An acidic protein surface poses a chemical problem: its carboxylates are well solvated, so a binder that covers them must replace their hydrogen bonds to water. This site on a DUF2442 domain-containing protein from the Terrabacteria group combined such acids with nonpolar side chains and an exposed strand edge. All structures here were modeled, so every effect on binding should be read as a prediction, not a measurement.

Target sequence: MSSSIVHHPNSPPKATSARVSDEHLVVVLADGRELTVPLAWFDWLASAAPAQRVDLEIVEGGHGIWWPSLDDGLSVAGLMGVSEGD

Starting nanobody: QVQLVESGGGLVQAGGSLRLSCAASGFIFSDYDAAWYRQAPGKEREWVAAISSSGGSTRYADSVKGRFTISRDNAKNTVYLQMNSLKPEDTAVYYCNVYKVEGDRITSYYWGQGTQVTVSA

In silico complex, binder last:
Amino acid sequence: MSSSIVHHPNSPPKATSARVSDEHLVVVLADGRELTVPLAWFDWLASAAPAQRVDLEIVEGGHGIWWPSLDDGLSVAGLMGVSEGD
Amino acid sequence: QVQLVESGGGLVQAGGSLRLSCAASGFIFSDYDAAWYRQAPGKEREWVAAISSSGGSTRYADSVKGRFTISRDNAKNTVYLQMNSLKPEDTAVYYCNVYKVEGDRITSYYWGQGTQVTVSA
Repeated sequence: MSSSIVHHPNSPPKATSARVSDEHLVVVLADGRELTVPLAWFDWLASAAPAQRVDLEIVEGGHGIWWPSLDDGLSVAGLMGVSEGD
Repeated sequence: QVQLVESGGGLVQAGGSLRLSCAASGFIFSDYDAAWYRQAPGKEREWVAAISSSGGSTRYADSVKGRFTISRDNAKNTVYLQMNSLKPEDTAVYYCNVYKVEGDRITSYYWGQGTQVTVSA
């Protein structure tokens, strides 16, 4: 049974790491896949200095990515269009 | 002024229980998700548990599942961590943390000062 029918989503996907290039944010997920999104989707991140963009940490048990020098972050479930909630 | 104050830590024998509290002020607590982290001496800070802003969704690190329960009381601006069946490996400073998610963005991220939990054999 590789999937289930539930009223709520299964556990949100978890990130184990992330990296930033000049053009993309790449998020490595616990299931071994990578999520790649254009950096340009996030003006606050795309406009930051390169050193600030790479200064990130995985937070909330893999459910968020935080950029301390930018005082800003991203929800992993939000990047994937998946509800975490109730 | 945002403030998070943890309490309830202490010394307990293995197999015992403790309940941690984190009192929040200076922001609309019910808009924020909350989490507990811990940091043992010489180790990286690790995530322990999280709870959604409404309290409807909880998540746990594998190492604490079945032993720890996160909960919140939005009327009291407080998040709790009930820790049962404590082990020496649970010894750490425990930190509460709150964060606000708006769509795909995390817009606020605040830490408490921590409370020491020591579990003796």

Numbering ran sequentially along each chain, without an antibody scheme. In the starting model, CDR3 residues Asp104 and Ile106 paired their backbones with target Ser75 and Gly73, while binder Arg105 formed a salt bridge with target Asp72. Framework Tyr37 and Trp47 met target Glu60, and CDR2 serines hydrogen-bonded to target Asp86. All substitutions were made in the binder, and each candidate was compared with the parent sequence, the best design up to that point.

The first candidate combined glycine 56 to tyrosine, arginine 105 to lysine, isoleucine 106 to valine and threonine 107 to isoleucine, and it ranked worse. Binder Arg105 had rested on target Trp44, and binder Ile106 on target Trp66 and Leu74. Lysine and valine preserve charge and hydrophobicity but offer less packing surface. That may have mattered, though the complex could not be modeled reliably.

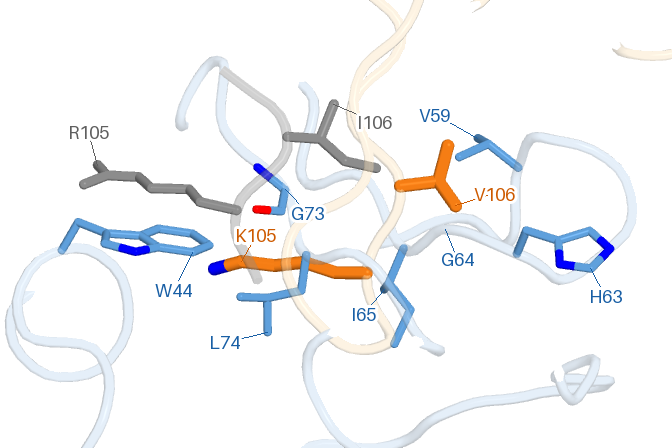
Isoleucine 106 to valine and arginine 105 to lysine, overlaid on the parent's pose, with old side chains gray, new ones orange and target residues, including Trp44, Gly73 and Leu74, blue. In every panel, a dashed line is a polar contact in that particular model; the text goes by what most predictions agree on, which may be fewer bonds.

Arginine 59 to serine with aspartate 104 to asparagine was predicted to be strongly deleterious. Binder Arg59 had hydrogen-bonded to target His63, and binder Asp104 had lain against target Gly78. No dependable binding mode emerged, and the old contacts did not explain so large a loss.

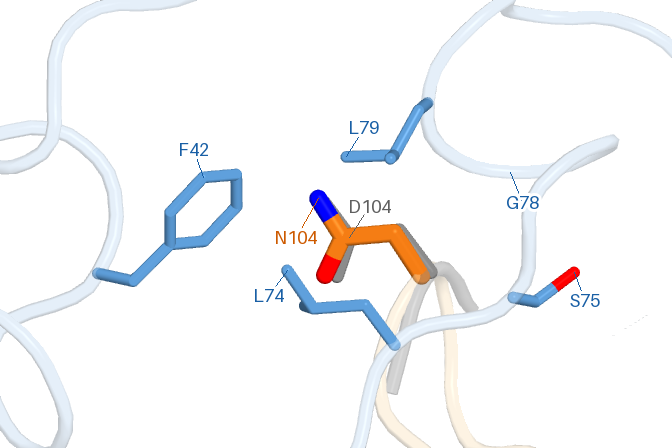
Aspartate 104 to asparagine, beside target Ser75, Gly78 and Leu79.

A candidate carrying serine 54 to asparagine, valine 101 to serine, aspartate 104 to serine and arginine 105 to methionine ranked far worse. Methionine could not reproduce the arginine's salt bridge to target Asp72. This was a plausible cost, but with four substitutions and an uncertain placement it remained an inference.

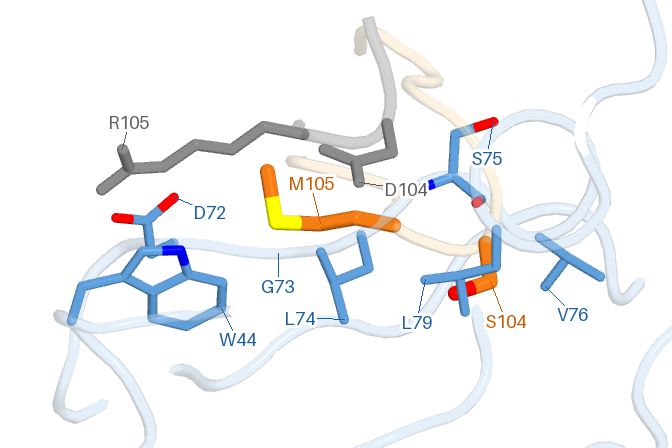
Arginine 105 to methionine and aspartate 104 to serine, overlaid on the parent's pose near target Trp44, Asp72 and Ser75.

With serine 54 to aspartate, glycine 56 to proline, glycine 103 to threonine and aspartate 104 to tryptophan, the nanobody was expected to be a much weaker binder. Its position on the target was unresolved. An acid had replaced a hydrogen-bond partner of target Asp86, inviting repulsion, and the loss of two glycines may have restricted both loops.

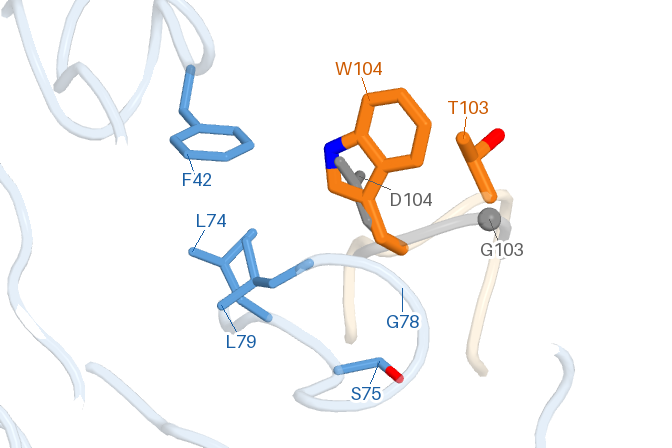
Aspartate 104 to tryptophan and glycine 103 to threonine, near target Phe42, Ser75 and Gly78.

Serine 54 to glycine, serine 57 to glycine, tyrosine 99 to phenylalanine and aspartate 104 to asparagine were together predicted to be neutral. Binder Phe99 still lay against target Glu60 but lacked the hydroxyl to bond with it. Binder Gly54 reached target Asp86 through its backbone, and binder Asn104 preserved the pairing with target Ser75, illustrating how main-chain bonds can survive side-chain replacement. The starting nanobody remained the parent sequence.

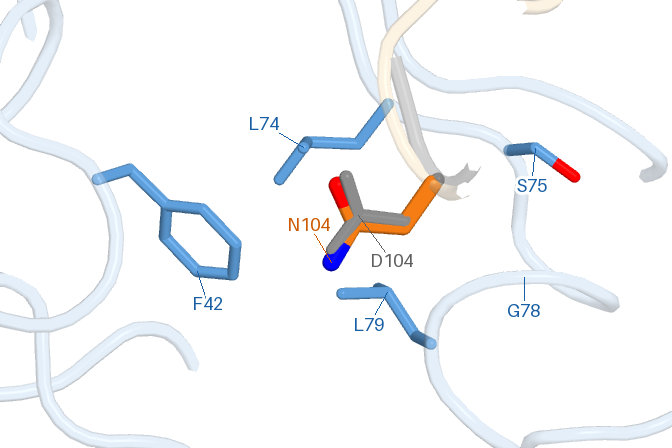
Aspartate 104 to asparagine, with target Ser75, Gly78 and Leu79.

The combination of aspartate 33 to glutamate, alanine 50 to phenylalanine, serine 57 to glycine and tyrosine 109 to arginine was predicted to bind more tightly. Binder Arg109 kept the tyrosine's contacts with target Val59 and Trp66 and added a salt bridge to Glu60, its long chain and charged tip suiting this mixed patch. Binder Phe50 reached target His63 and Glu84, where alanine had only grazed Glu60. These gains probably outweighed the hydrogen bonds lost by binder Arg59 and Tyr99, although no substitution was isolated. All four entered the parent sequence.

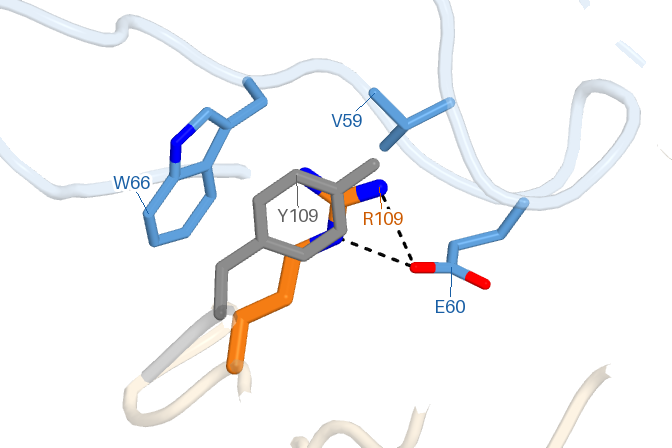
Tyrosine 109 to arginine, beside target Val59, Glu60 and Trp66.

Tyrosine 99 to tryptophan plus arginine 109 to lysine ranked far worse. Both original residues had contacted target Glu60, and the candidate gave no trustworthy complex. The larger indole may have crowded that acid, or lysine may have been a poor replacement for the broad guanidinium group.

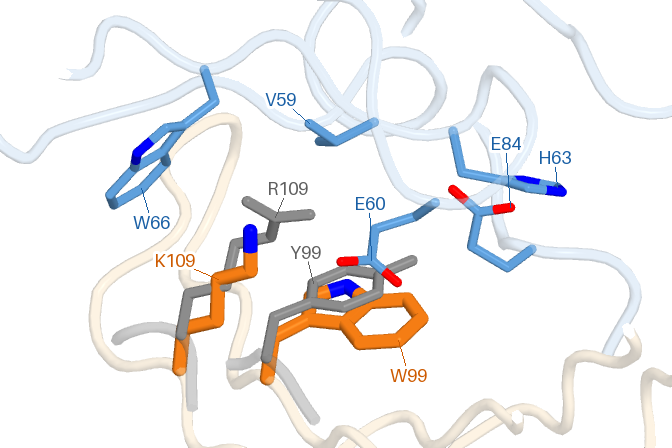
Arginine 109 to lysine and tyrosine 99 to tryptophan, near target Val59, Glu60 and Trp66.

Serine 54 to leucine with aspartate 104 to asparagine was predicted to be beneficial. In the parent sequence, Ser54 no longer had a consistent partner, whereas Leu54 lay against target Asp86 and bonded to it through the backbone. Binder Ser52 and Ser53 also gained hydrogen bonds to that acid. Binder Asn104 kept the aspartate's contacts while removing a negative charge, a possible advantage on an acidic target. Both substitutions were carried forward.

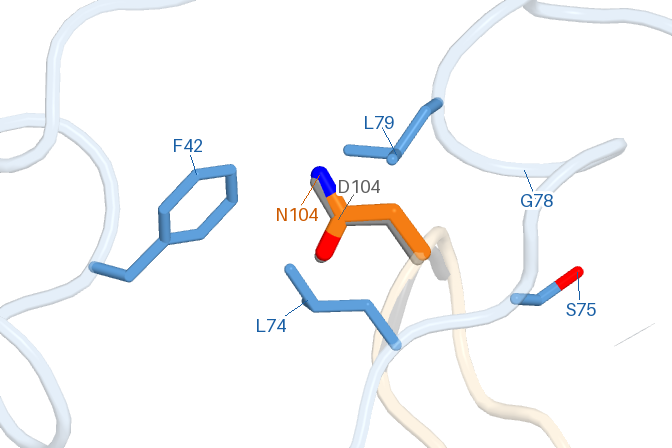
Aspartate 104 to asparagine, alongside target Ser75, Gly78 and Leu79.

Threonine 58 to valine and asparagine 97 to histidine left the ranking about the same. Binder position 58 had no lasting contact in either form. Binder His97 hydrogen-bonded to target Glu60, which asparagine had only brushed, but binder Arg109 lost its contact with target Val59. The effects may have offset each other, and neither substitution was kept.

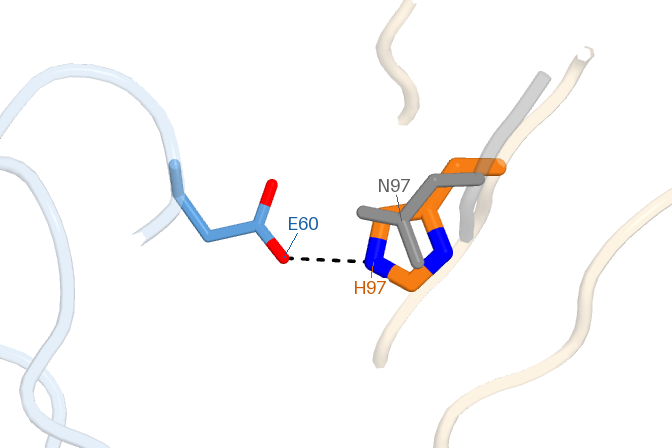
Asparagine 97 to histidine, beside target Glu60.

The candidate with arginine 59 to methionine and asparagine 97 to serine was predicted to bind more weakly. Binder Met59 exchanged the arginine's contact with target Ser11 for Pro12, Lys14 and His63, while binder position 97 stayed marginal. Binder Glu33 now approached target Glu84, so repulsion may have outweighed the added packing.

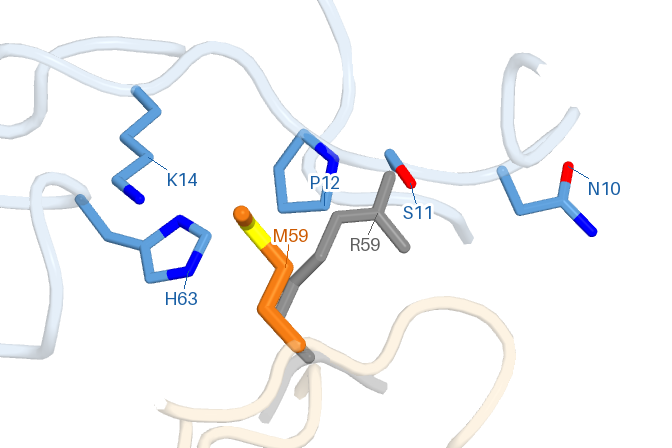
Arginine 59 to methionine, among target Ser11, Pro12, Lys14 and His63.

Glutamate 33 to histidine, serine 52 to tyrosine, threonine 58 to asparagine and arginine 105 to glutamine together ranked far worse. They removed an acid near target Asp86, but also replaced a small hydrogen-bond donor there with a bulky ring and took away the charge facing target Asp72. Either cost could have dominated, and the model was too uncertain to distinguish them.

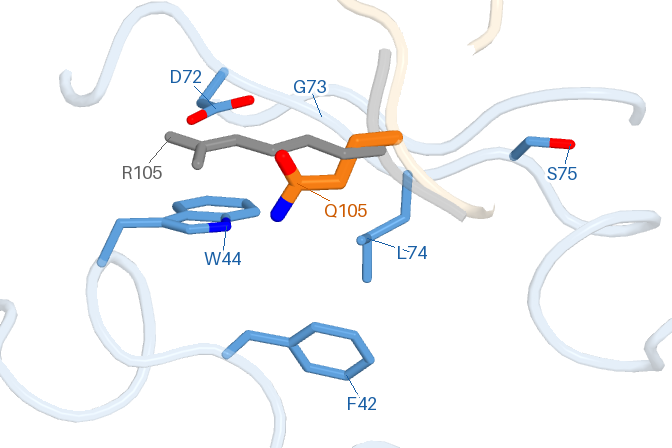
Arginine 105 to glutamine, near target Trp44 and Asp72.

Leucine 54 to glutamate with valine 101 to phenylalanine was expected to give a much weaker binder. No convincing arrangement was found. Judging from the earlier contacts, glutamate may have repelled target Asp86, and phenylalanine may have been too large where valine had met target Ser75.

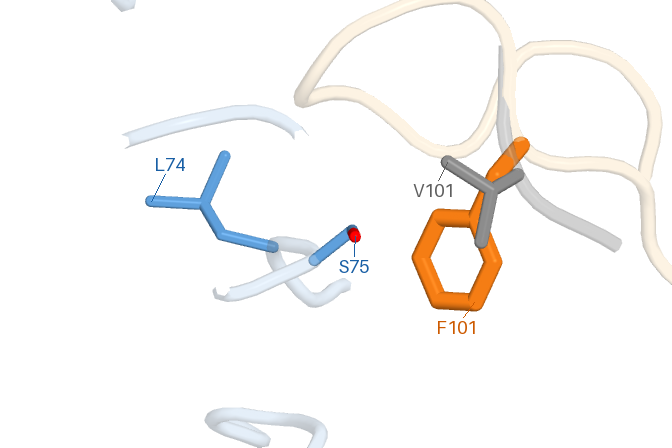
Valine 101 to phenylalanine, beside target Leu74 and Ser75.

Glycine 57 to serine and arginine 109 to isoleucine were jointly predicted to be highly deleterious. Binder Gly57 had only skimmed the target's tail, whereas binder Arg109 had spanned target Val59, Glu60 and Trp66. Isoleucine lacked both that reach and the charge, making it the likelier cause, though no reliable structure confirmed this.

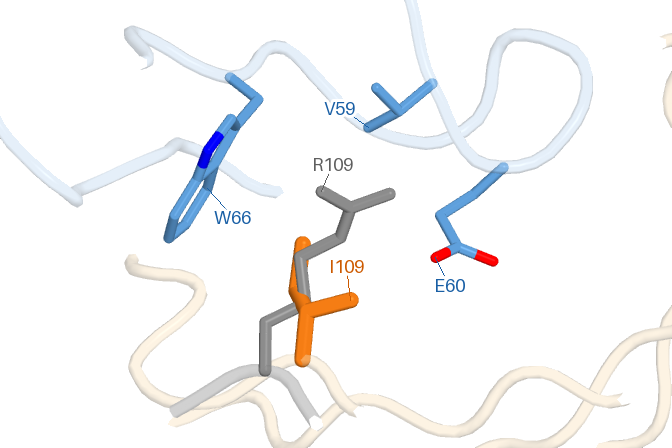
Arginine 109 to isoleucine, with target Val59, Glu60 and Trp66.

A candidate bearing leucine 54 to histidine, glycine 55 to histidine, asparagine 104 to glutamine and isoleucine 106 to leucine ranked worse. CDR3 retained its backbone pairing and packing, and its Gln104 even reached target Phe42. In CDR2, however, positions 52, 54 and 55 lost their hydrogen bonds to target Asp86, suggesting that the penalty arose in that loop.

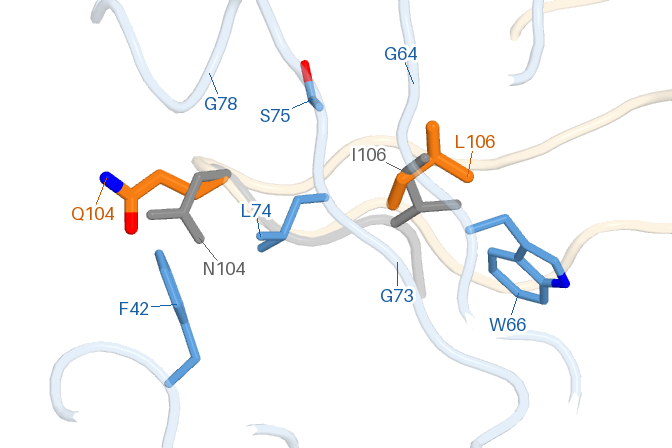
Isoleucine 106 to leucine and asparagine 104 to glutamine, near target Phe42, Trp66 and Ser75.

With phenylalanine 50 to lysine, serine 53 to tyrosine, glycine 55 to histidine and isoleucine 106 to glutamate, binding was predicted to be far weaker. The nanobody could not be placed with any certainty. Burying a carboxylate where isoleucine had met target Trp66 and Leu74 would probably be costly, but the other substitutions also altered residues that had held target His63, Glu84 and Asp86.

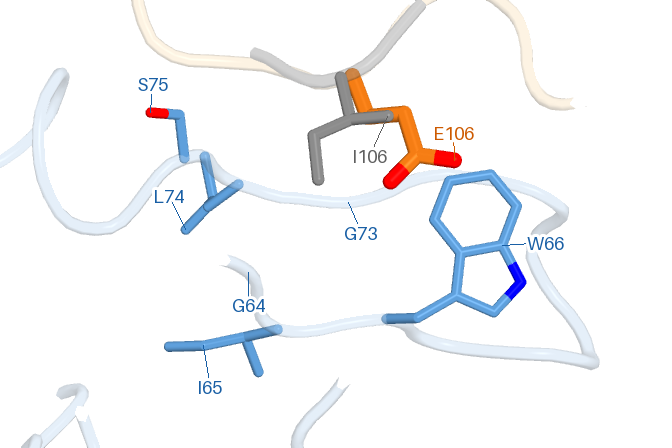
Isoleucine 106 to glutamate, overlaid on the parent's pose near target Trp66, Gly73 and Leu74.

Arginine 59 to serine, on its own, ranked better and was retained. Binder Arg59 had been resting on target Ser11, having lost its original hydrogen bond to target His63. The short serine restored a bond to that histidine, perhaps fitting more easily beside binder Phe50. Ser59 and Asn104 had together ranked far worse in the starting nanobody, so their predicted value depended on the surrounding sequence.

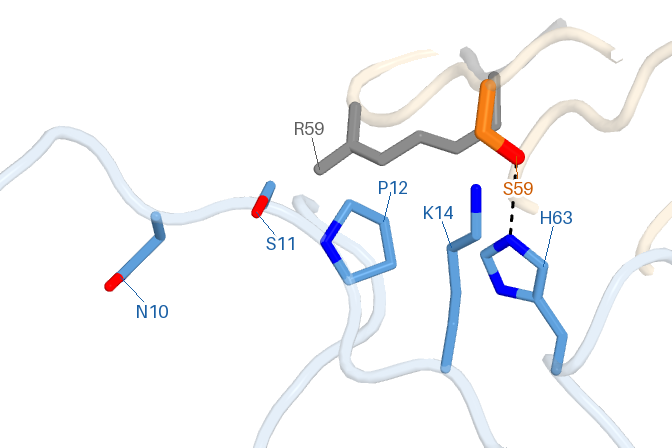
Arginine 59 to serine, near target Ser11 and His63.

That candidate was the best overall and ranked far better than the start, from which it differed by Glu33, Phe50, Leu54, Gly57, Ser59, Asn104 and Arg109.

Final sequence: QVQLVESGGGLVQAGGSLRLSCAASGFIFSDYEAAWYRQAPGKEREWVAFISSLGGGTSYADSVKGRFTISRDNAKNTVYLQMNSLKPEDTAVYYCNVYKVEGNRITSRYWGQGTQVTVSA

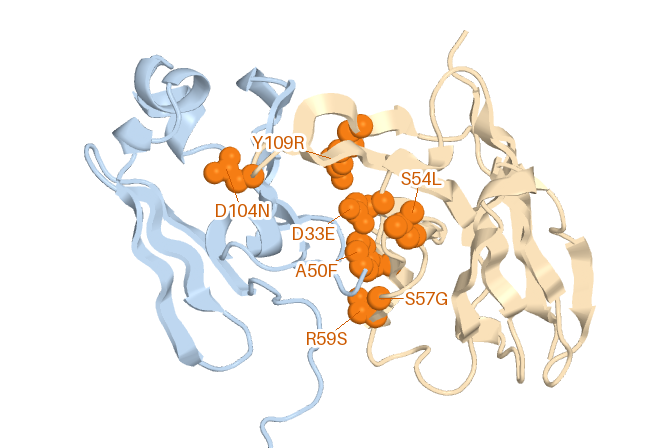
The final complex, with the target pale blue, the binder pale orange and side chains that differ from the start as orange spheres.

The predictions favored a binder that engaged three regions. Along the target's strand edge, they favored backbone pairing from binder positions 104 and 106, with a neutral amide at 104, an aliphatic side chain at 106 and Arg105 reaching target Trp44 and Asp72. Around target Glu60, they favored the binder's aromatic Tyr37, Trp47 and Tyr99, with Arg109 supplying both packing and charge. At the target's acidic tail, they favored a CDR2 that surrounded Asp86 with backbone and serine hydrogen bonds, accompanied by binder Leu54 and by binder Phe50 and Ser59 at target His63.

Candidates ranked worse when they replaced binder Arg105 or Arg109, put an acid at binder position 54 or 106, or enlarged binder Ser52, Ser53, Gly55 or Gly56. Those warnings came from combined substitutions, so they marked patterns to avoid without establishing the cost of any one residue.